# Fitting a Minibinder to Hydrophobic Patches Among Acidic Side Chains

A surface that mixes hydrophobic patches with carboxylates poses a double problem: a binder must cover the patches without stranding the neighbouring charges away from water or a polar partner. The site considered here belongs to a mycothiol-dependent enzyme of the maleylpyruvate isomerase family, from an Acidimicrobiia bacterium. Nothing is measured in a laboratory; structures and outcomes alike are computed.

The target, possibly one domain of the enzyme: MEPGEYLSALRADGTAVLEAGRKGLHPDVPSTPGWTVRDVIAHLGQVHREKAHIVRESLLDEPPGRPEAPSDDELLEWFADGLHDLIGALSVADPHTKVHTWHDPDQSVGFWIRRMAHETLIHRVDAELGHGSHGPVDPILAADGVDEILDVFMSGHPPWAEVNRSSVVVELRCEGKSWRLRLLSWSGTSPRSGRAFEDEAGFEFERDDAEPNAVIRGSGDAMNLFLWGRGSADGLTVEGHPSVLLYLRDLAAESTG

The starting minibinder, of 63 residues: MSLFDFDPDDPEARAQYELFFGEEAHAKRQATIELARRRNLAGLPGWERLDAADDPDADPDAD

Predicted starting complex, target first:
Amino acid sequence: MEPGEYLSALRADGTAVLEAGRKGLHPDVPSTPGWTVRDVIAHLGQVHREKAHIVRESLLDEPPGRPEAPSDDELLEWFADGLHDLIGALSVADPHTKVHTWHDPDQSVGFWIRRMAHETLIHRVDAELGHGSHGPVDPILAADGVDEILDVFMSGHPPWAEVNRSSVVVELRCEGKSWRLRLLSWSGTSPRSGRAFEDEAGFEFERDDAEPNAVIRGSGDAMNLFLWGRGSADGLTVEGHPSVLLYLRDLAAESTG
Amino acid sequence: MSLFDFDPDDPEARAQYELFFGEEAHAKRQATIELARRRNLAGLPGWERLDAADDPDADPDAD
Repeated sequence: MEPGEYLSALRADGTAVLEAGRKGLHPDVPSTPGWTVRDVIAHLGQVHREKAHIVRESLLDEPPGRPEAPSDDELLEWFADGLHDLIGALSVADPHTKVHTWHDPDQSVGFWIRRMAHETLIHRVDAELGHGSHGPVDPILAADGVDEILDVFMSGHPPWAEVNRSSVVVELRCEGKSWRLRLLSWSGTSPRSGRAFEDEAGFEFERDDAEPNAVIRGSGDAMNLFLWGRGSADGLTVEGHPSVLLYLRDLAAESTG
Repeated sequence: MSLFDFDPDDPEARAQYELFFGEEAHAKRQATIELARRRNLAGLPGWERLDAADDPDADPDAD
């Protein structure tokens, strides 16, 4: 997707978050246990302002902290202002400009353009679920979100780990896109924490034309929400054993929290 | 294709099934998810999050 398409989505979904907040701040959000609609909006506004700061100042290191959210009476205006600040910063910056990200392969403004579109989409769904149901999710944007969660959050293994690649290949298909995932396990002792890890779940993208052992199909929105834990498997079909859905749901939950 | 196409009499195929799809594997992943939720302050993605999530019992002074 192009930067302008991400920015259009970010604006639309951020506006929908504001509308959900105007309906009330106190409902519990079922998709984020322990959070109210207020907590979702406060979190998202803090994220928006932090990334606007990184982009506006071209920071190469993580900033020291997120701005504190205000009281409920000021929250929605504060969120709206932070959303406008983020969109403004992202709109004028060159997507290739180097900035700090937590994703080593992509240290660019373009990373934050994509990440902010998807962060805001998922938290729009959260805020709307606080009021009973969420509005439509664009399947094309959501299919880009499937690529993002698979590539940025779920794939790979630590560089210090021993890797056991399996014979199991799972293919996901939505919106004319496909991903082949070779399941793996990894083990090792972290040089950072000293913790021993044994037979941890993972995958790598399969580059060869290996035949998949299972194929998962659905719309982009059904698949993206399933992986993010915001939708059920009801919109997905599996050719192969349905246990592959549970594997991916577990790995996604481990990887995204 | 079906994962039940695994030869149930092949010990290697059965071990692979249990590693990825068995009840113990699922229970282990659920325990890890619960631990990560208690430690999700840094917003770390992927396997980096797993390393951070287990830190309540890690030696912070190992360096």

The binder's first helix sets Phe20 and Phe21 against target Leu183 and Tyr247. Its second pairs Lys28 and Arg29 with target Glu200 and Asp250, and its third lays Trp47 across target His157, Pro158 and Pro159. Each trial alters the incumbent, the best design so far, and is compared with it. Changes always name binder residues.

## 1. Ala36Ile

When it comes to Ala36Ile, predicted binding gets better. Alanine, in the second helix, makes no lasting contact, whereas isoleucine reaches target Glu254, and binder Arg37 comes to rest against target Gly257. Glutamate has a short hydrocarbon stem beneath its charge, which the larger side chain plausibly covers. The change is kept.

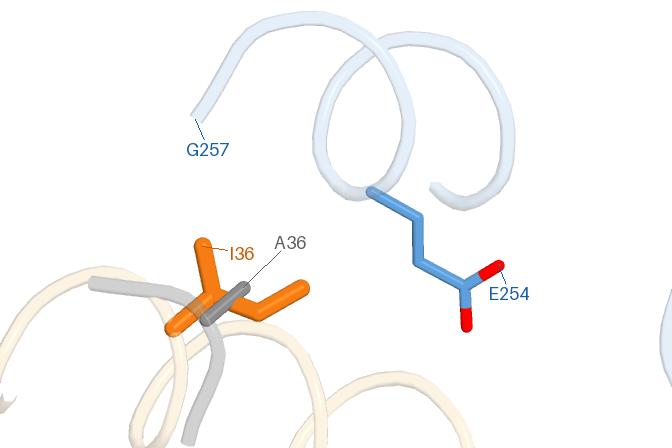
Ala36Ile beside target Glu254 and Gly257, with the old side chain gray, the new one orange and target residues blue. In every panel, a dashed line is a polar contact in that particular model; the description keeps to bonds found in a majority of the models.

## 2. Arg29Gln + Leu50Ile + Asp63Glu

For Arg29Gln + Leu50Ile + Asp63Glu, predicted binding is lower. In the incumbent, Arg29 forms a salt bridge with target Asp250, Leu50 lies against target Trp186, and the terminal Asp63 pairs with target Arg66. The variant cannot be placed reliably. Losing arginine's charge is a reasonable suspect, but the changes are not separated, and none is kept.

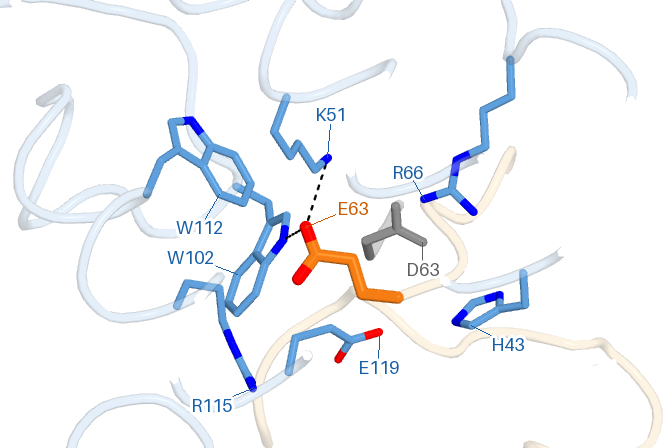
Asp63Glu with surrounding target residues, including Arg66, Trp102 and Arg115.

## 3. Ser2Asn + Ala42Asp + Asp54Tyr

The computed effect of Ser2Asn + Ala42Asp + Asp54Tyr is an increase in binding. Position 54, in the third helix, trades a salt bridge with target Arg195 for ring packing against both Arg195 and Phe197. Binder Leu50 gains contact with target Phe197 and Glu200, while loop residues Asn2 and Asp42 only graze the target. A larger hydrophobic cluster may explain the gain, though tyrosine is not tested alone. All three changes carry forward.

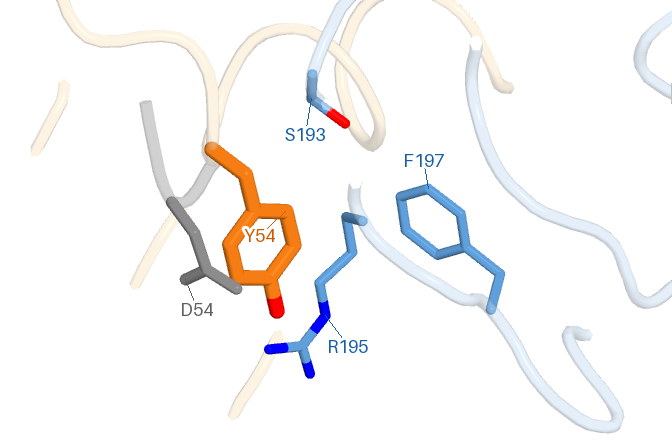
Asp54Tyr with target Ser193, Arg195 and Phe197.

## 4. Gln16Tyr + Leu19Tyr + Arg49His

With Gln16Tyr + Leu19Tyr + Arg49His introduced, modelled affinity falls sharply. Beforehand, Gln16 hydrogen-bonds to target Ser167, Leu19 rests on target Asp199, and Arg49 bonds to the backbone of target Ser255. Afterwards no dependable arrangement emerges. Two new rings may crowd the first helix's contact face, or histidine may lack arginine's reach. The incumbent stands.

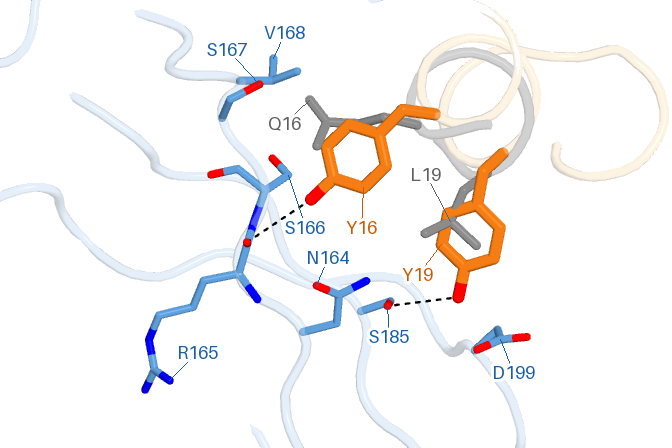
Gln16Tyr + Leu19Tyr near target Ser166, Ser167 and Asp199.

## 5. Phe4Leu

For binding to the target, Phe4Leu is predicted to be about neutral. Phenylalanine, in the opening loop, has no stable partner, and leucine merely brushes target Asn213 and Gly240. A hydrogen bond appears between binder Tyr17 and target His241 without evident benefit. The change is not adopted.

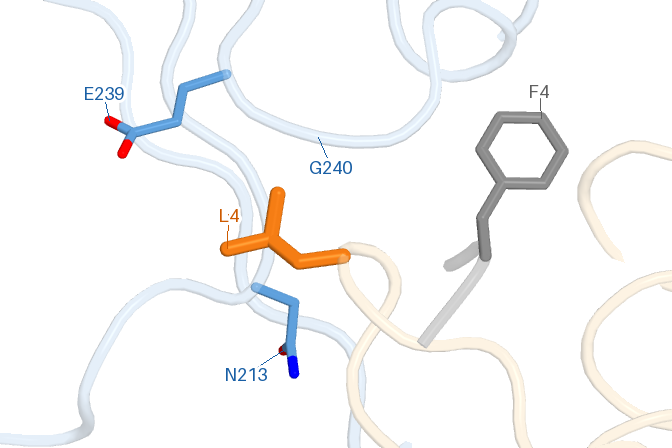
Phe4Leu near target Asn213, Glu239 and Gly240, with the old binder laid onto the new pose.

## 6. Phe4Lys + Thr32Ser + Pro45Val

Set against the incumbent, Phe4Lys + Thr32Ser + Pro45Val is predicted to outperform it. Loop residue Val45 covers target Trp102 and Phe153 as proline does, Ser32 has less contact with target Glu254 than threonine, and position 4 remains unengaged. The contacts do not explain the gain. This variant becomes the incumbent.

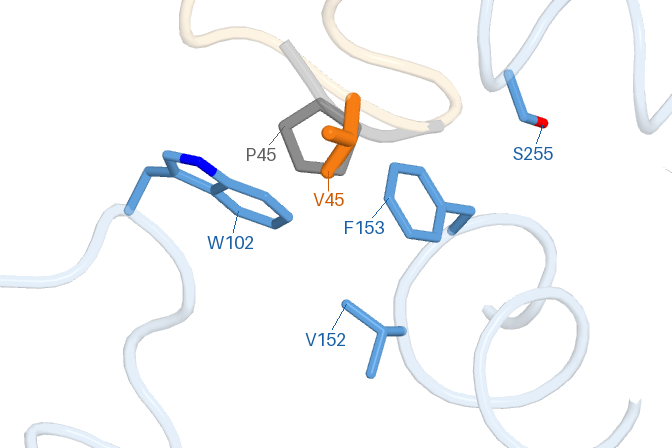
Pro45Val with target Trp102, Val152, Phe153 and Ser255.

## 7. Gln16Glu

When it comes to Gln16Glu, predicted binding stays about where it was. Glutamine now only skims target Ser166 and Ser167, whereas glutamate lies against both and hydrogen-bonds to the latter's side chain and backbone. The cost of stripping water from a carboxylate may offset those bonds. The incumbent is retained.

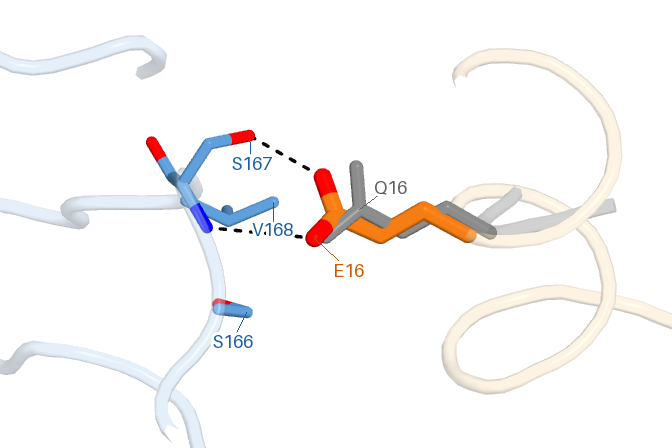
Gln16Glu beside target Ser166, Ser167 and Val168.

## 8. Met1Glu + Gly43Met + Arg49Tyr

For Met1Glu + Gly43Met + Arg49Tyr, expected binding is far lower. Met1 and Gly43 have only glancing contacts, while Arg49 lies along target Ser255, Thr256 and Gly257. The variant has no trustworthy placement. Suspicion falls again on replacing Arg49, although losing a flexible glycine could also strain the binder's loop. The set is dropped.

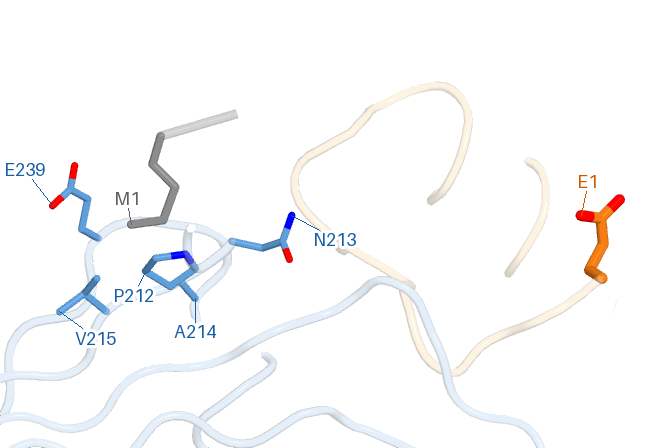
Met1Glu near target Pro212, Asn213 and Glu239, with the variant laid onto the earlier pose.

## 9. Leu19Asp + Phe21Tyr + His26Asp

The computed effect of Leu19Asp + Phe21Tyr + His26Asp is a large decrease in binding. Leu19 normally touches target Asp199 and His26 hydrogen-bonds to target Asp250, so each new aspartate would face a like charge. Tyrosine would add a hydroxyl where Phe21 nestles among target Leu183, Ser243, Val244 and Tyr247. With no reliable complex, repulsion and crowding remain inferences. Nothing is kept.

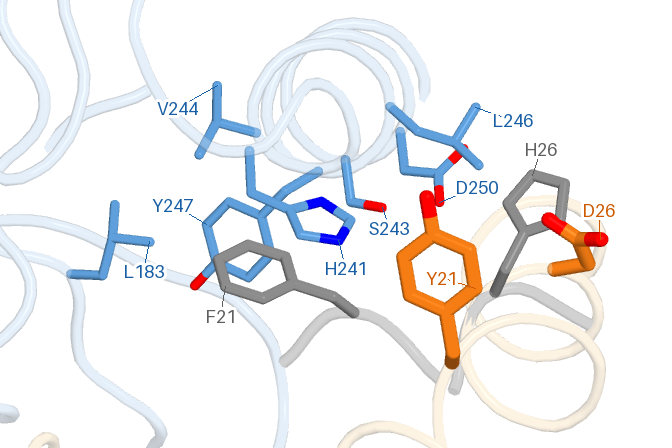
Phe21Tyr + His26Asp near target Leu183, Val244, Tyr247 and Asp250, with the variant laid onto the earlier pose.

## 10. Arg29His + Arg37Lys + Leu50Ile

With Arg29His + Arg37Lys + Leu50Ile introduced, predicted affinity drops steeply. His29 hydrogen-bonds to target Glu254 but lacks arginine's salt bridge to Asp250 and its reach to Ala201 and Tyr247. Ile50 keeps target Phe197 but exchanges Trp186 and Glu200 for Glu254, and position 37 loses its faint contacts. Lost charge pairing and altered branching could both contribute. The incumbent stays.

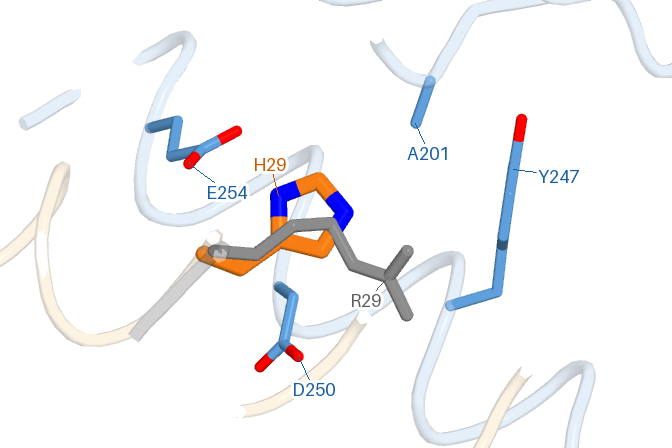
Arg29His with target Ala201, Tyr247, Asp250 and Glu254.

## 11. Gln16Glu + Tyr17Phe + Arg38Glu

For binding to the target, Gln16Glu + Tyr17Phe + Arg38Glu is predicted to be beneficial. Glu16 again bonds to target Ser167. Phe17 stays against target His241 while giving up tyrosine's hydrogen bonds, and binder Lys4 gains a backbone bond to target Pro212. Position 38 has no persistent contact in either form. Since Gln16Glu alone is about neutral, the gain presumably needs at least one of its companions. All three are adopted.

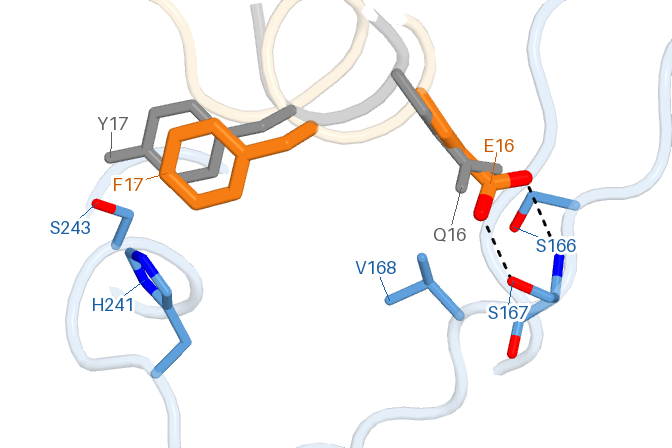
Gln16Glu + Tyr17Phe near target Ser166, Ser167, His241 and Ser243.

## 12. Phe21Met + Lys28Glu + Arg29His

Set against the incumbent, Phe21Met + Lys28Glu + Arg29His is predicted to underperform it by a wide margin. The changes remove the ring beside target Leu183 and Tyr247, reverse the charge facing target Glu200, and replace the arginine paired with target Asp250. Any of these could be costly, and no credible bound structure distinguishes them. The set is discarded.

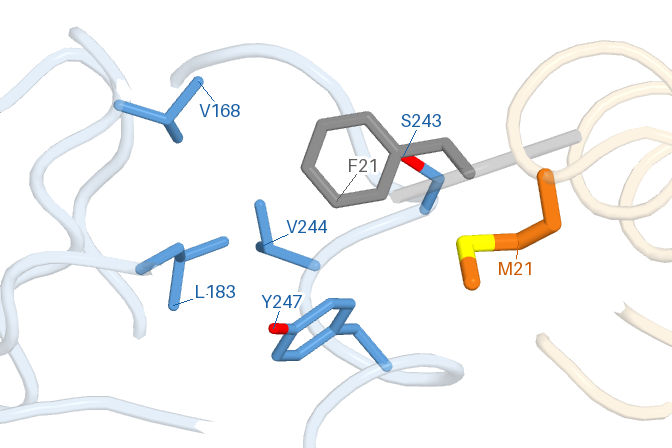
Phe21Met among target Val168, Leu183, Ser243, Val244 and Tyr247.

## 13. Asn2Ser + Lys4Phe + His26Arg

When it comes to Asn2Ser + Lys4Phe + His26Arg, modelled binding hardly moves. Position 2 remains marginal, and position 4 exchanges backbone bonds with target Pro212 and Asn213 for contact with Val168. Arg26 lacks histidine's hydrogen bond to target Asp250, suggesting that this bond is dispensable or compensated. The incumbent remains.

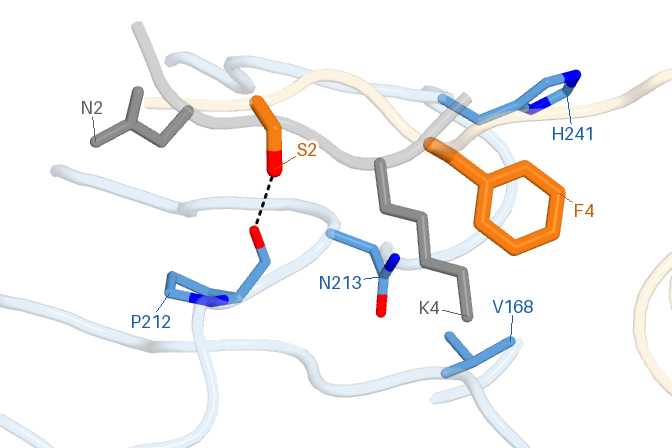
Lys4Phe + Asn2Ser near target Val168, Pro212, Asn213 and His241, with the old binder laid onto the new pose.

## 14. Ile36Ser

For Ile36Ser, predicted binding is lower. Serine loses isoleucine's contact with target Glu254, although binder Ser32 gains a hydrogen bond there. Farther away, binder Tyr54 parts from target Phe197. Alanine and serine both trail isoleucine in single changes, which supports a role for nonpolar bulk. Isoleucine stays.

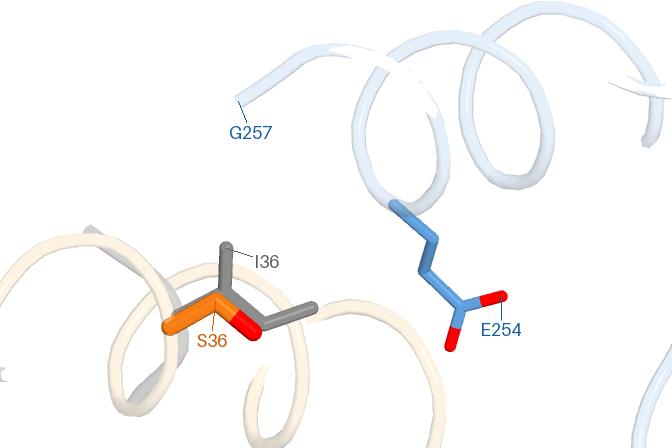
Ile36Ser beside target Glu254 and Gly257.

## 15. Phe17Tyr + His26Phe + Leu50Gln

The computed effect of Phe17Tyr + His26Phe + Leu50Gln is a large decrease in binding. The binder shifts, moving position 17 from target His241 to Leu246 and Tyr247. Phe26 cannot hydrogen-bond through its ring to target Asp250. Gln50 bonds to target Glu200 but places a polar amide against Trp186 and Phe197, probably a poor exchange. The shift obscures individual contributions, and the set is rejected.

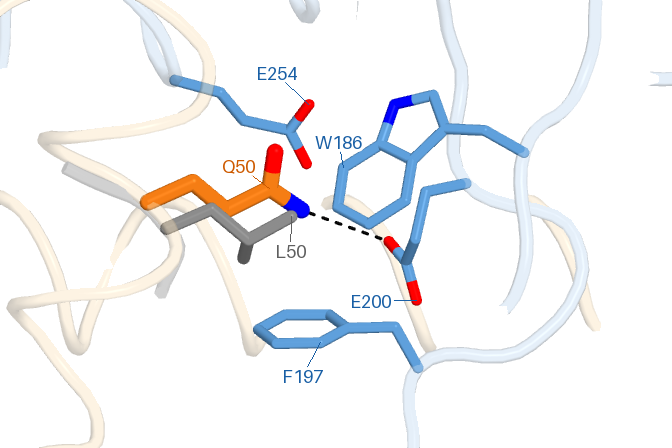
Leu50Gln with target Trp186, Phe197, Glu200 and Glu254.

## What the target asks of a binder

The best design comes from trial 11 and also carries the changes of trials 1, 3 and 6. It is predicted to bind far better than the start, through a confidently modelled interface.

Its sequence: MNLKDFDPDDPEARAEFELFFGEEAHAKRQASIELIRERNLDGLVGWERLDAAYDPDADPDAD

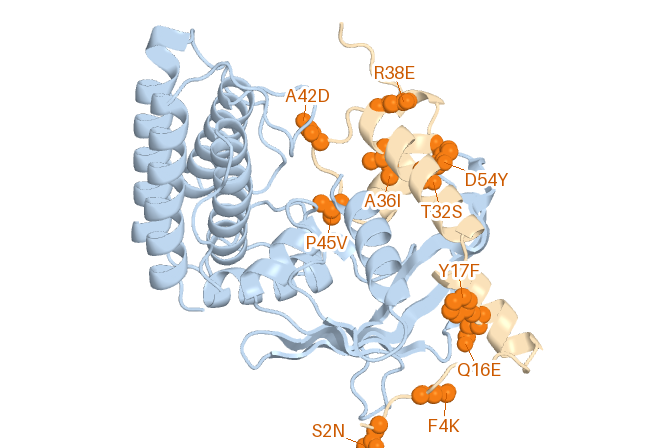
The final complex, with the target pale blue, the binder pale orange and side chains that differ from the start as orange spheres.

The predictions favor hydrophobic cover at several patches: binder Phe20 and Phe21 on target Leu183 and Tyr247, Val45 on target Trp102 and Phe153, Trp47 on the target's proline pair, and Leu50 and Tyr54 around target Phe197. Phe20 and Trp47 are never varied, so their roles rest on contacts alone. The cleanest evidence supports a bulky aliphatic residue at binder position 36, against target Glu254.

They also favor keeping the cations Lys28 and Arg29 opposite target Glu200 and Asp250, and the long Arg49 beside target Ser255 and Thr256. Binder position 16 accepts glutamine or glutamate, and positions 2 and 4 appear tolerant.

The computed outcomes argue against acids facing the target's carboxylates, small residues at binder position 36, and the replacements tried for binder Leu19, Phe21, Arg29, Arg49 and Leu50, although these five are only ever changed in combination. Above all, the predictions favor preserving packing and the second helix's salt bridges, since an added hydrogen bond does not reliably bring a gain.